The surface this antibody covers is a patch of short strands and loops, rich in aromatic side chains and edged with serines and threonines. It belongs to the C-type lectin domain of human killer cell lectin-like receptor subfamily F member 2. Every structure and binding effect here is computed, and none has been measured.

The target sequence: NEGKCYWFSTSFKTWKESQRDCTQLQAHLLVIQNLDELEFIQNSLKPGHFGWIGLYVTFQGNLWMWIDEHFLVPELFSVIGPTDDRSCAVITGNWVYSEDCSSTFKGICQ

The starting antibody Fv: VH: EVQLVQSGAEVKKPGSSVKVSCKASGGTFSNYAYSWVRQAPGQGLEWMGAISPIIDTANYAQKFQGRVTITADESTSTAYMELSSLRSEDTAVYYCARGRFLGYDLDYWGQGTLVTVSS VL: NFMLTQPHSVSESPGKTVTISCTRSSGSIGDDLVQWYQQRPGSAPTTVIYEFDKRFSGVPDRFSGSIDSSSNSASLTISGLKTEDEADYYCQSYDSDEDTLIFGGGTKLTVL

Numbering runs sequentially along each chain. Antibody residues are marked heavy or light, and unmarked ones belong to the target. Each candidate is built on the best design so far, the incumbent, and compared with it.

If I introduce heavy Arg100Leu and Tyr104Trp with light Gly30Gln and Leu33Glu, does binding go down? Yes, predicted binding drops sharply. In the starting design, heavy Arg100 hydrogen-bonds to Ser103, heavy Tyr104 rests against Phe50 and Phe105, and both light positions lie by Phe12. The candidate cannot be placed reliably, so its contacts offer no explanation.

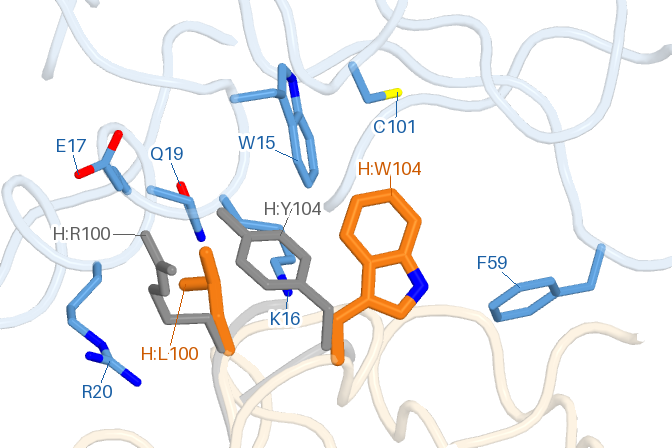
Heavy Arg100Leu and Tyr104Trp, with the old binder overlaid on the new pose, old side chains gray, new ones orange, and target residues including Trp15 and Arg20 blue. Throughout, dashed lines are the polar contacts of just the one model drawn; a bond that most other predictions lack is treated as absent in the text.

What do heavy Ile55Val, Phe101Leu and Leu102Val mean for target engagement? Stronger engagement is predicted, making this the incumbent. In CDR-H2, heavy Val55 keeps Ile80 and adds Trp95. In CDR-H3, heavy Leu101 gives up Ile80 but holds Tyr97, while heavy Val102 retains Phe50, Val90, Tyr97 and Phe105 and adds Thr92. Smaller hydrophobic side chains may sit more snugly against the strands, though the three share the credit.

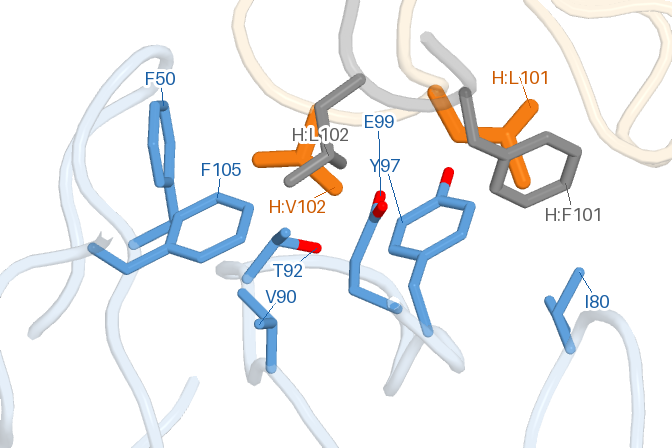
Heavy Leu102Val and Phe101Leu among target Phe50, Ile80, Val90, Thr92, Tyr97 and Phe105.

Would I regret ordering heavy Thr57Glu and Asp107Ser with light Leu33Glu and Tyr94Leu? Not really: predicted binding is about the same, and the incumbent stays. Heavy Glu57 gains a hydrogen bond to Trp95, and light Glu33 gains one to Thr104. Light Leu94 covers Gly48 and Phe50 as the tyrosine did, and heavy position 107 has no lasting contact either way. Heavy Val102 loses Val90, which might offset the gains.

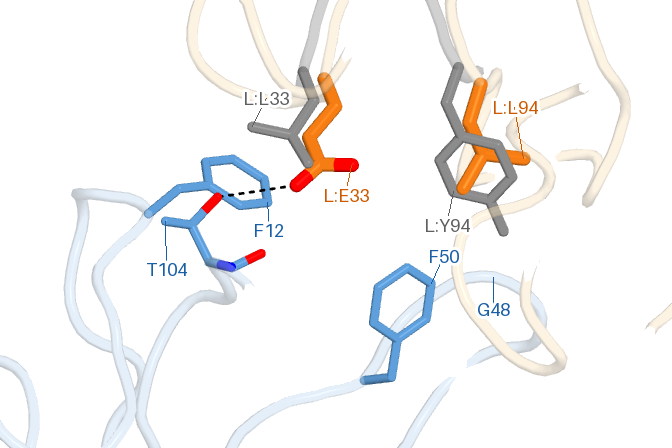
Light Tyr94Leu and Leu33Glu beside target Phe12, Gly48, Phe50 and Thr104.

Would dropping heavy Asn31Ile with light Gly30Val and Phe52Ile from the panel mean missing a better binder? No, modelled binding declines. Heavy position 31 still meets Pro82, and light position 30 still only grazes Phe12. Light Ile52, however, loses the packing that phenylalanine made against Phe12, so an aromatic ring may matter there.

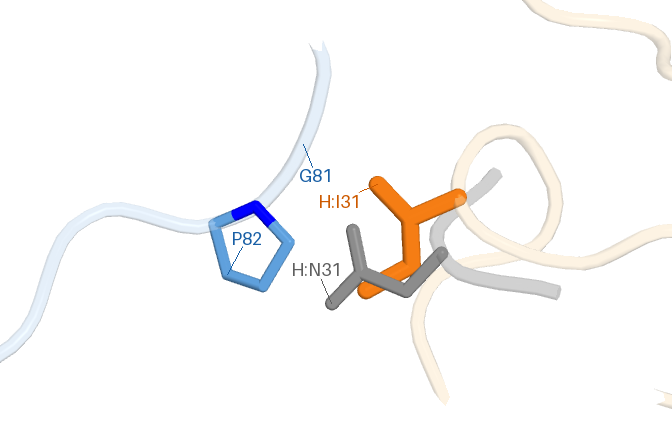
Heavy Asn31Ile next to target Gly81 and Pro82.

So if I introduce light Asp32Phe, Leu33Tyr, Glu51Val and Phe52Leu, does binding fall? Yes, it is predicted to fall. Light Phe32 now reaches Phe12 and Phe50, and light Tyr33 keeps Phe12. But light Val51 cannot make the glutamate's hydrogen bonds to Thr104, and light Leu52 lets go of Phe12. The added rings apparently fail to cover those losses.

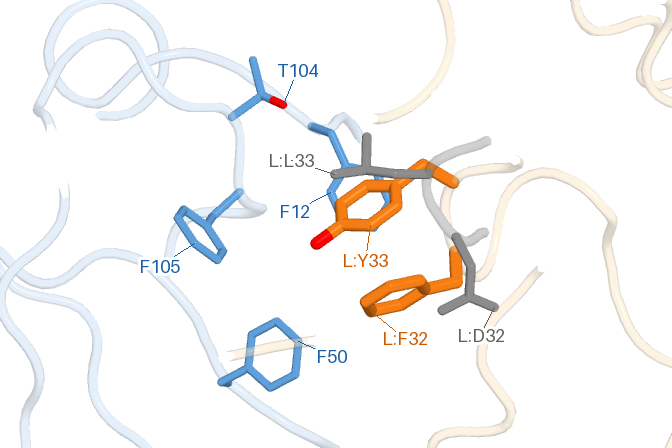
Light Leu33Tyr and Asp32Phe with target Phe12, Phe50, Thr104 and Phe105.

What happens to engagement with heavy Asn31Ile, Arg100Leu, Leu101Tyr and Val102Lys? It is predicted to be far weaker. No trustworthy pose emerges, leaving only the old contacts as clues. Heavy Arg100 bonds to the Thr104 backbone in the incumbent, and heavy Val102 occupies a largely hydrophobic patch where burying a charged lysine would probably be costly.

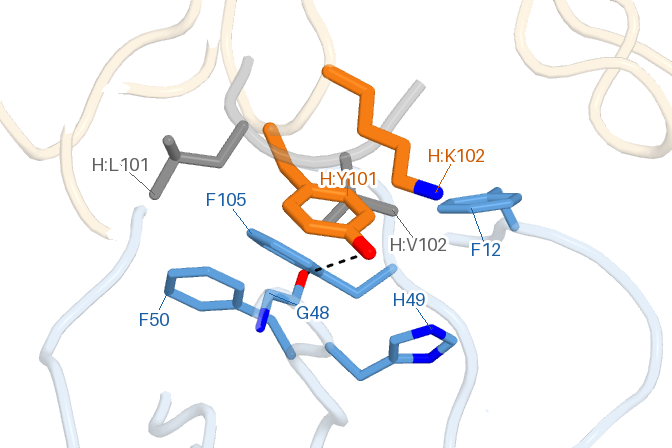
Heavy Leu101Tyr and Val102Lys near target Phe12, His49 and Phe50, with the old binder overlaid on the new pose.

Is heavy Asn31Ile, Val55Glu and Gly103Val with light Phe52Gln an order I'd regret? Probably: computed binding gets much worse. The pose is too uncertain to read. Plausibly, a charge at heavy position 55 suits Ile80 and Trp95 poorly, heavy Val103 crowds Phe50, or light Gln52 cannot replace a ring against Phe12.

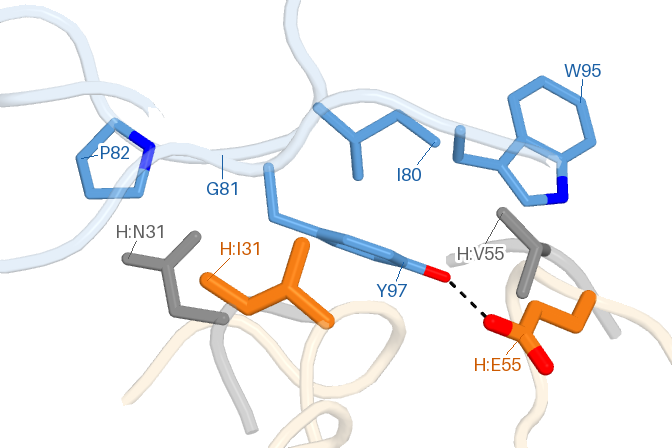
Heavy Val55Glu and Asn31Ile with target Ile80, Pro82, Trp95 and Tyr97.

Suppose I leave out heavy Asn31Arg and Arg100His with light Glu51His and Lys54Leu: do I miss a better binder? No, predicted binding declines. Heavy Arg31 adds a salt bridge to Asp84 and hydrogen bonds nearby, and both histidines still form hydrogen bonds. Yet light Leu54 gives up the bond to the Ser102 backbone, the pose shifts, heavy Val55 loses Trp95, and heavy Val102 loses Val90 and Thr92. New polar contacts seem a poor trade for that central packing.

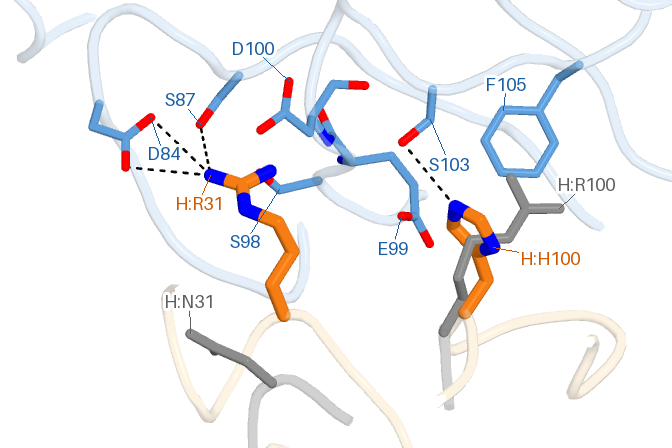
Heavy Asn31Arg and Arg100His with target Asp84, Ser87, Glu99, Ser103 and Phe105.

If I bring in heavy Ser52Ile and Thr57Glu with light Leu33Glu, does binding go down? No, it is predicted to go up, and this candidate becomes the incumbent. Heavy Ile52 leans on Tyr97, where serine had no stable contact. Heavy Glu57 hydrogen-bonds to Trp95, and light Glu33 to Thr104 while keeping Phe12. Both glutamates appeared in the earlier neutral candidate, which points toward the isoleucine, although other replacements differ too.

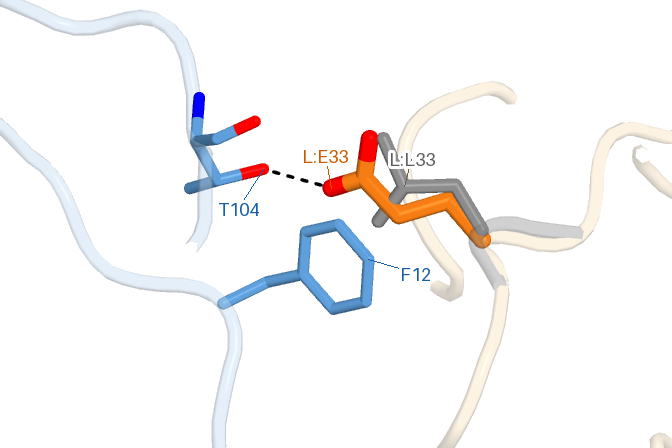
Light Leu33Glu with target Phe12 and Thr104.

How does engagement respond to heavy Leu101Asn with light Gly30Tyr, Glu33Ser and Lys54Gln? It is expected to weaken greatly. Heavy Asn101 still meets Tyr97, but offers the ring a polar amide. Light Ser33 and Gln54 lose the hydrogen bonds to Thr104 and Ser102, and heavy Ile52 slips off Tyr97. A new salt bridge from light Asp31 to Lys106 apparently cannot compensate.

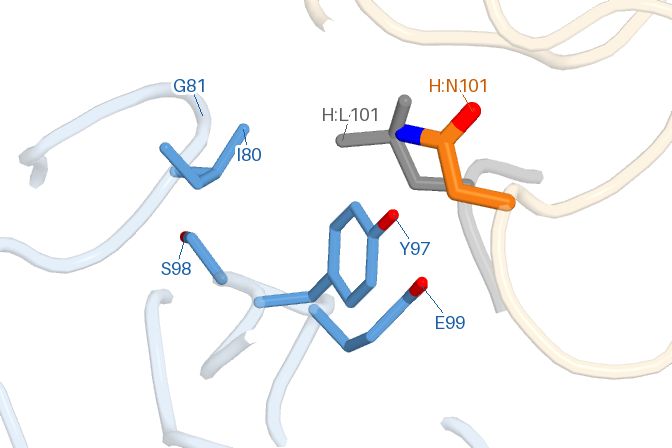
Heavy Leu101Asn near target Ile80, Tyr97 and Glu99.

Would I be sorry to order heavy Val55Leu with light Asp32Ile and Glu33Asp? Probably, as predicted binding is far worse. Heavy Leu55 reaches Tyr97, but heavy Ile52 loses that ring and heavy Ile54 loses Ile80, suggesting crowding. Light Ile32 stays peripheral. Light Asp33 keeps the charge but seems too short to bond with Thr104 or press against Phe12.

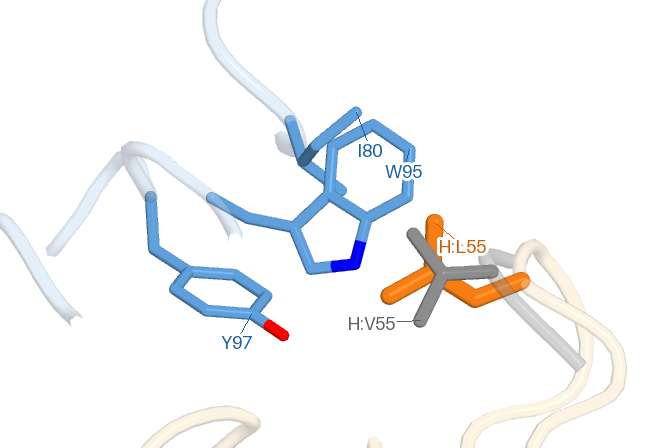
Heavy Val55Leu beside target Ile80, Trp95 and Tyr97.

Would skipping heavy Val55Ile with light Asp32Asn, Glu33Pro and Thr100Gly cost me a better binder? No, computed binding declines. Heavy Ile55 trades Ile80 for Tyr97, and again heavy Ile52 loses that ring. Light Pro33 holds Phe12, but the hydrogen bond to Thr104 is gone. The other two light positions have little or no contact before or after.

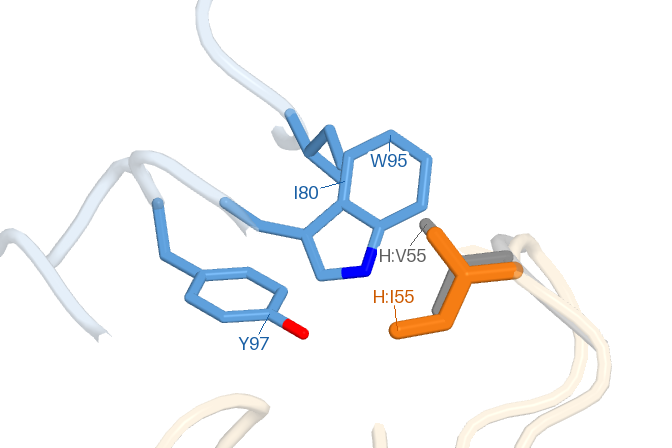
Heavy Val55Ile beside target Ile80, Trp95 and Tyr97.

Does binding go down if I introduce heavy Arg100Gln with light Asp32Tyr and Glu33Phe? Yes, the predicted drop is large. Light Tyr32 finds Phe50, and light Phe33 lies against Phe12 and Thr104 without the hydrogen bond. Heavy position 100 makes only glancing contact either way, but heavy Val102 loses Phe105 and its backbone bond to Glu99. The extra bulk may disturb how CDR-H3 sits.

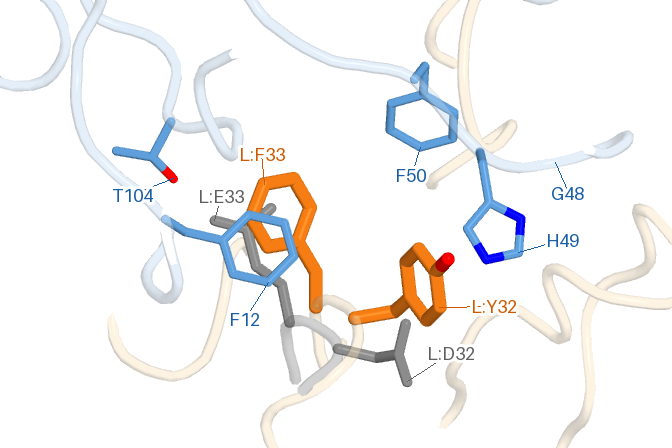
Light Glu33Phe and Asp32Tyr with target Phe12, Phe50 and Thr104.

What is the consequence for engagement of light Gly30Leu, Asp32Asn, Tyr94Leu and Asp99Asn? It is predicted to be slightly stronger, and all four carry forward. Light Leu30 and Asn32 only brush the target, light Leu94 keeps Phe50 but releases Gly48, and light Asn99 stays on Gly48. Light Ser96 gains a bond to the Gly48 backbone as light Asp31 loses its bond to Lys106. These small exchanges single out no cause.

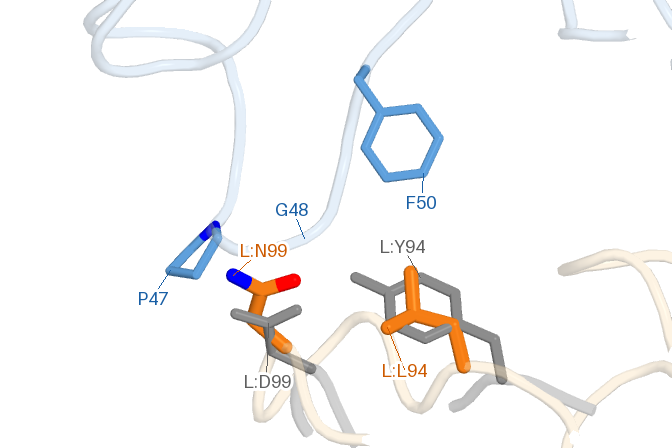
Light Tyr94Leu and Asp99Asn by target Pro47, Gly48 and Phe50.

Would I regret ordering heavy Ile54Tyr and Leu101Tyr with light Glu33Leu? Probably: modelled binding gets worse. Heavy Tyr54 keeps Ile80, and heavy Tyr101 adds Ile80, Gly81 and a backbone bond to Glu99. Next door, heavy Val102 loses its own bond to Glu99 along with Val90 and Thr92, perhaps displaced by the larger ring. Light Leu33 also forfeits Thr104.

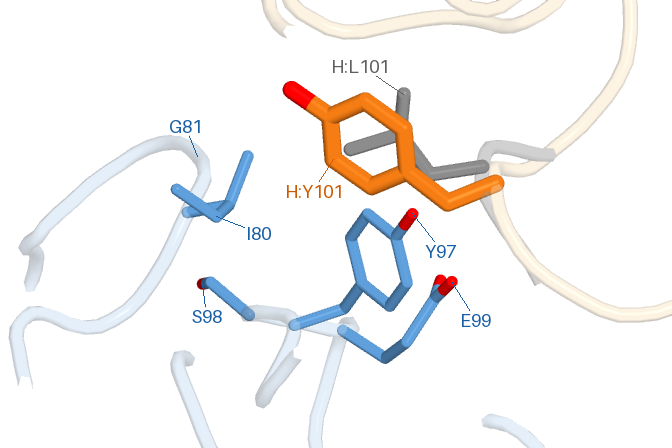
Heavy Leu101Tyr with target Ile80, Gly81, Tyr97 and Glu99.

The best design overall carries heavy Ser52Ile, Ile55Val, Thr57Glu, Phe101Leu and Leu102Val, plus light Gly30Leu, Asp32Asn, Leu33Glu, Tyr94Leu and Asp99Asn. It ranks far above the start in predicted binding, with a confidently modelled interface.

Its sequence: VH: EVQLVQSGAEVKKPGSSVKVSCKASGGTFSNYAYSWVRQAPGQGLEWMGAIIPIVDEANYAQKFQGRVTITADESTSTAYMELSSLRSEDTAVYYCARGRLVGYDLDYWGQGTLVTVSS VL: NFMLTQPHSVSESPGKTVTISCTRSSGSILDNEVQWYQQRPGSAPTTVIYEFDKRFSGVPDRFSGSIDSSSNSASLTISGLKTEDEADYYCQSLDSDENTLIFGGGTKLTVL

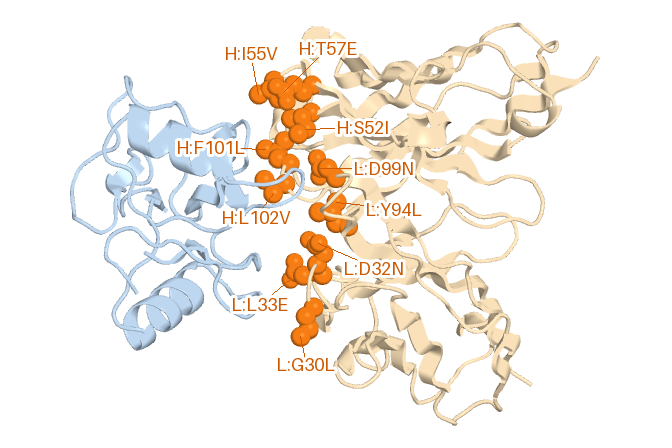
The whole final complex, with the target pale blue, the binder pale orange, and side chains that differ from the start as orange spheres.

The predictions favor compact hydrophobic side chains at the centre of this site: valine at heavy 102 against Phe50, Val90, Thr92, Tyr97 and Phe105, leucine at heavy 101 and isoleucine at heavy 52 on Tyr97, and valine at heavy 55 on Ile80 and Trp95. Around them, they favor polar side chains long enough to hydrogen-bond: heavy Glu57 to Trp95, light Glu33 and Glu51 to Thr104, and light Lys54 to the Ser102 backbone.

They disfavor extra bulk or charge at heavy 55, 101 and 102, and giving up light Glu33. Every candidate that replaces heavy Arg100 or light Phe52 also fares worse. Because replacements always come in groups, each preference is an inference, but added contacts repeatedly fail to help when the central packing or the bonds to Thor104 are lost.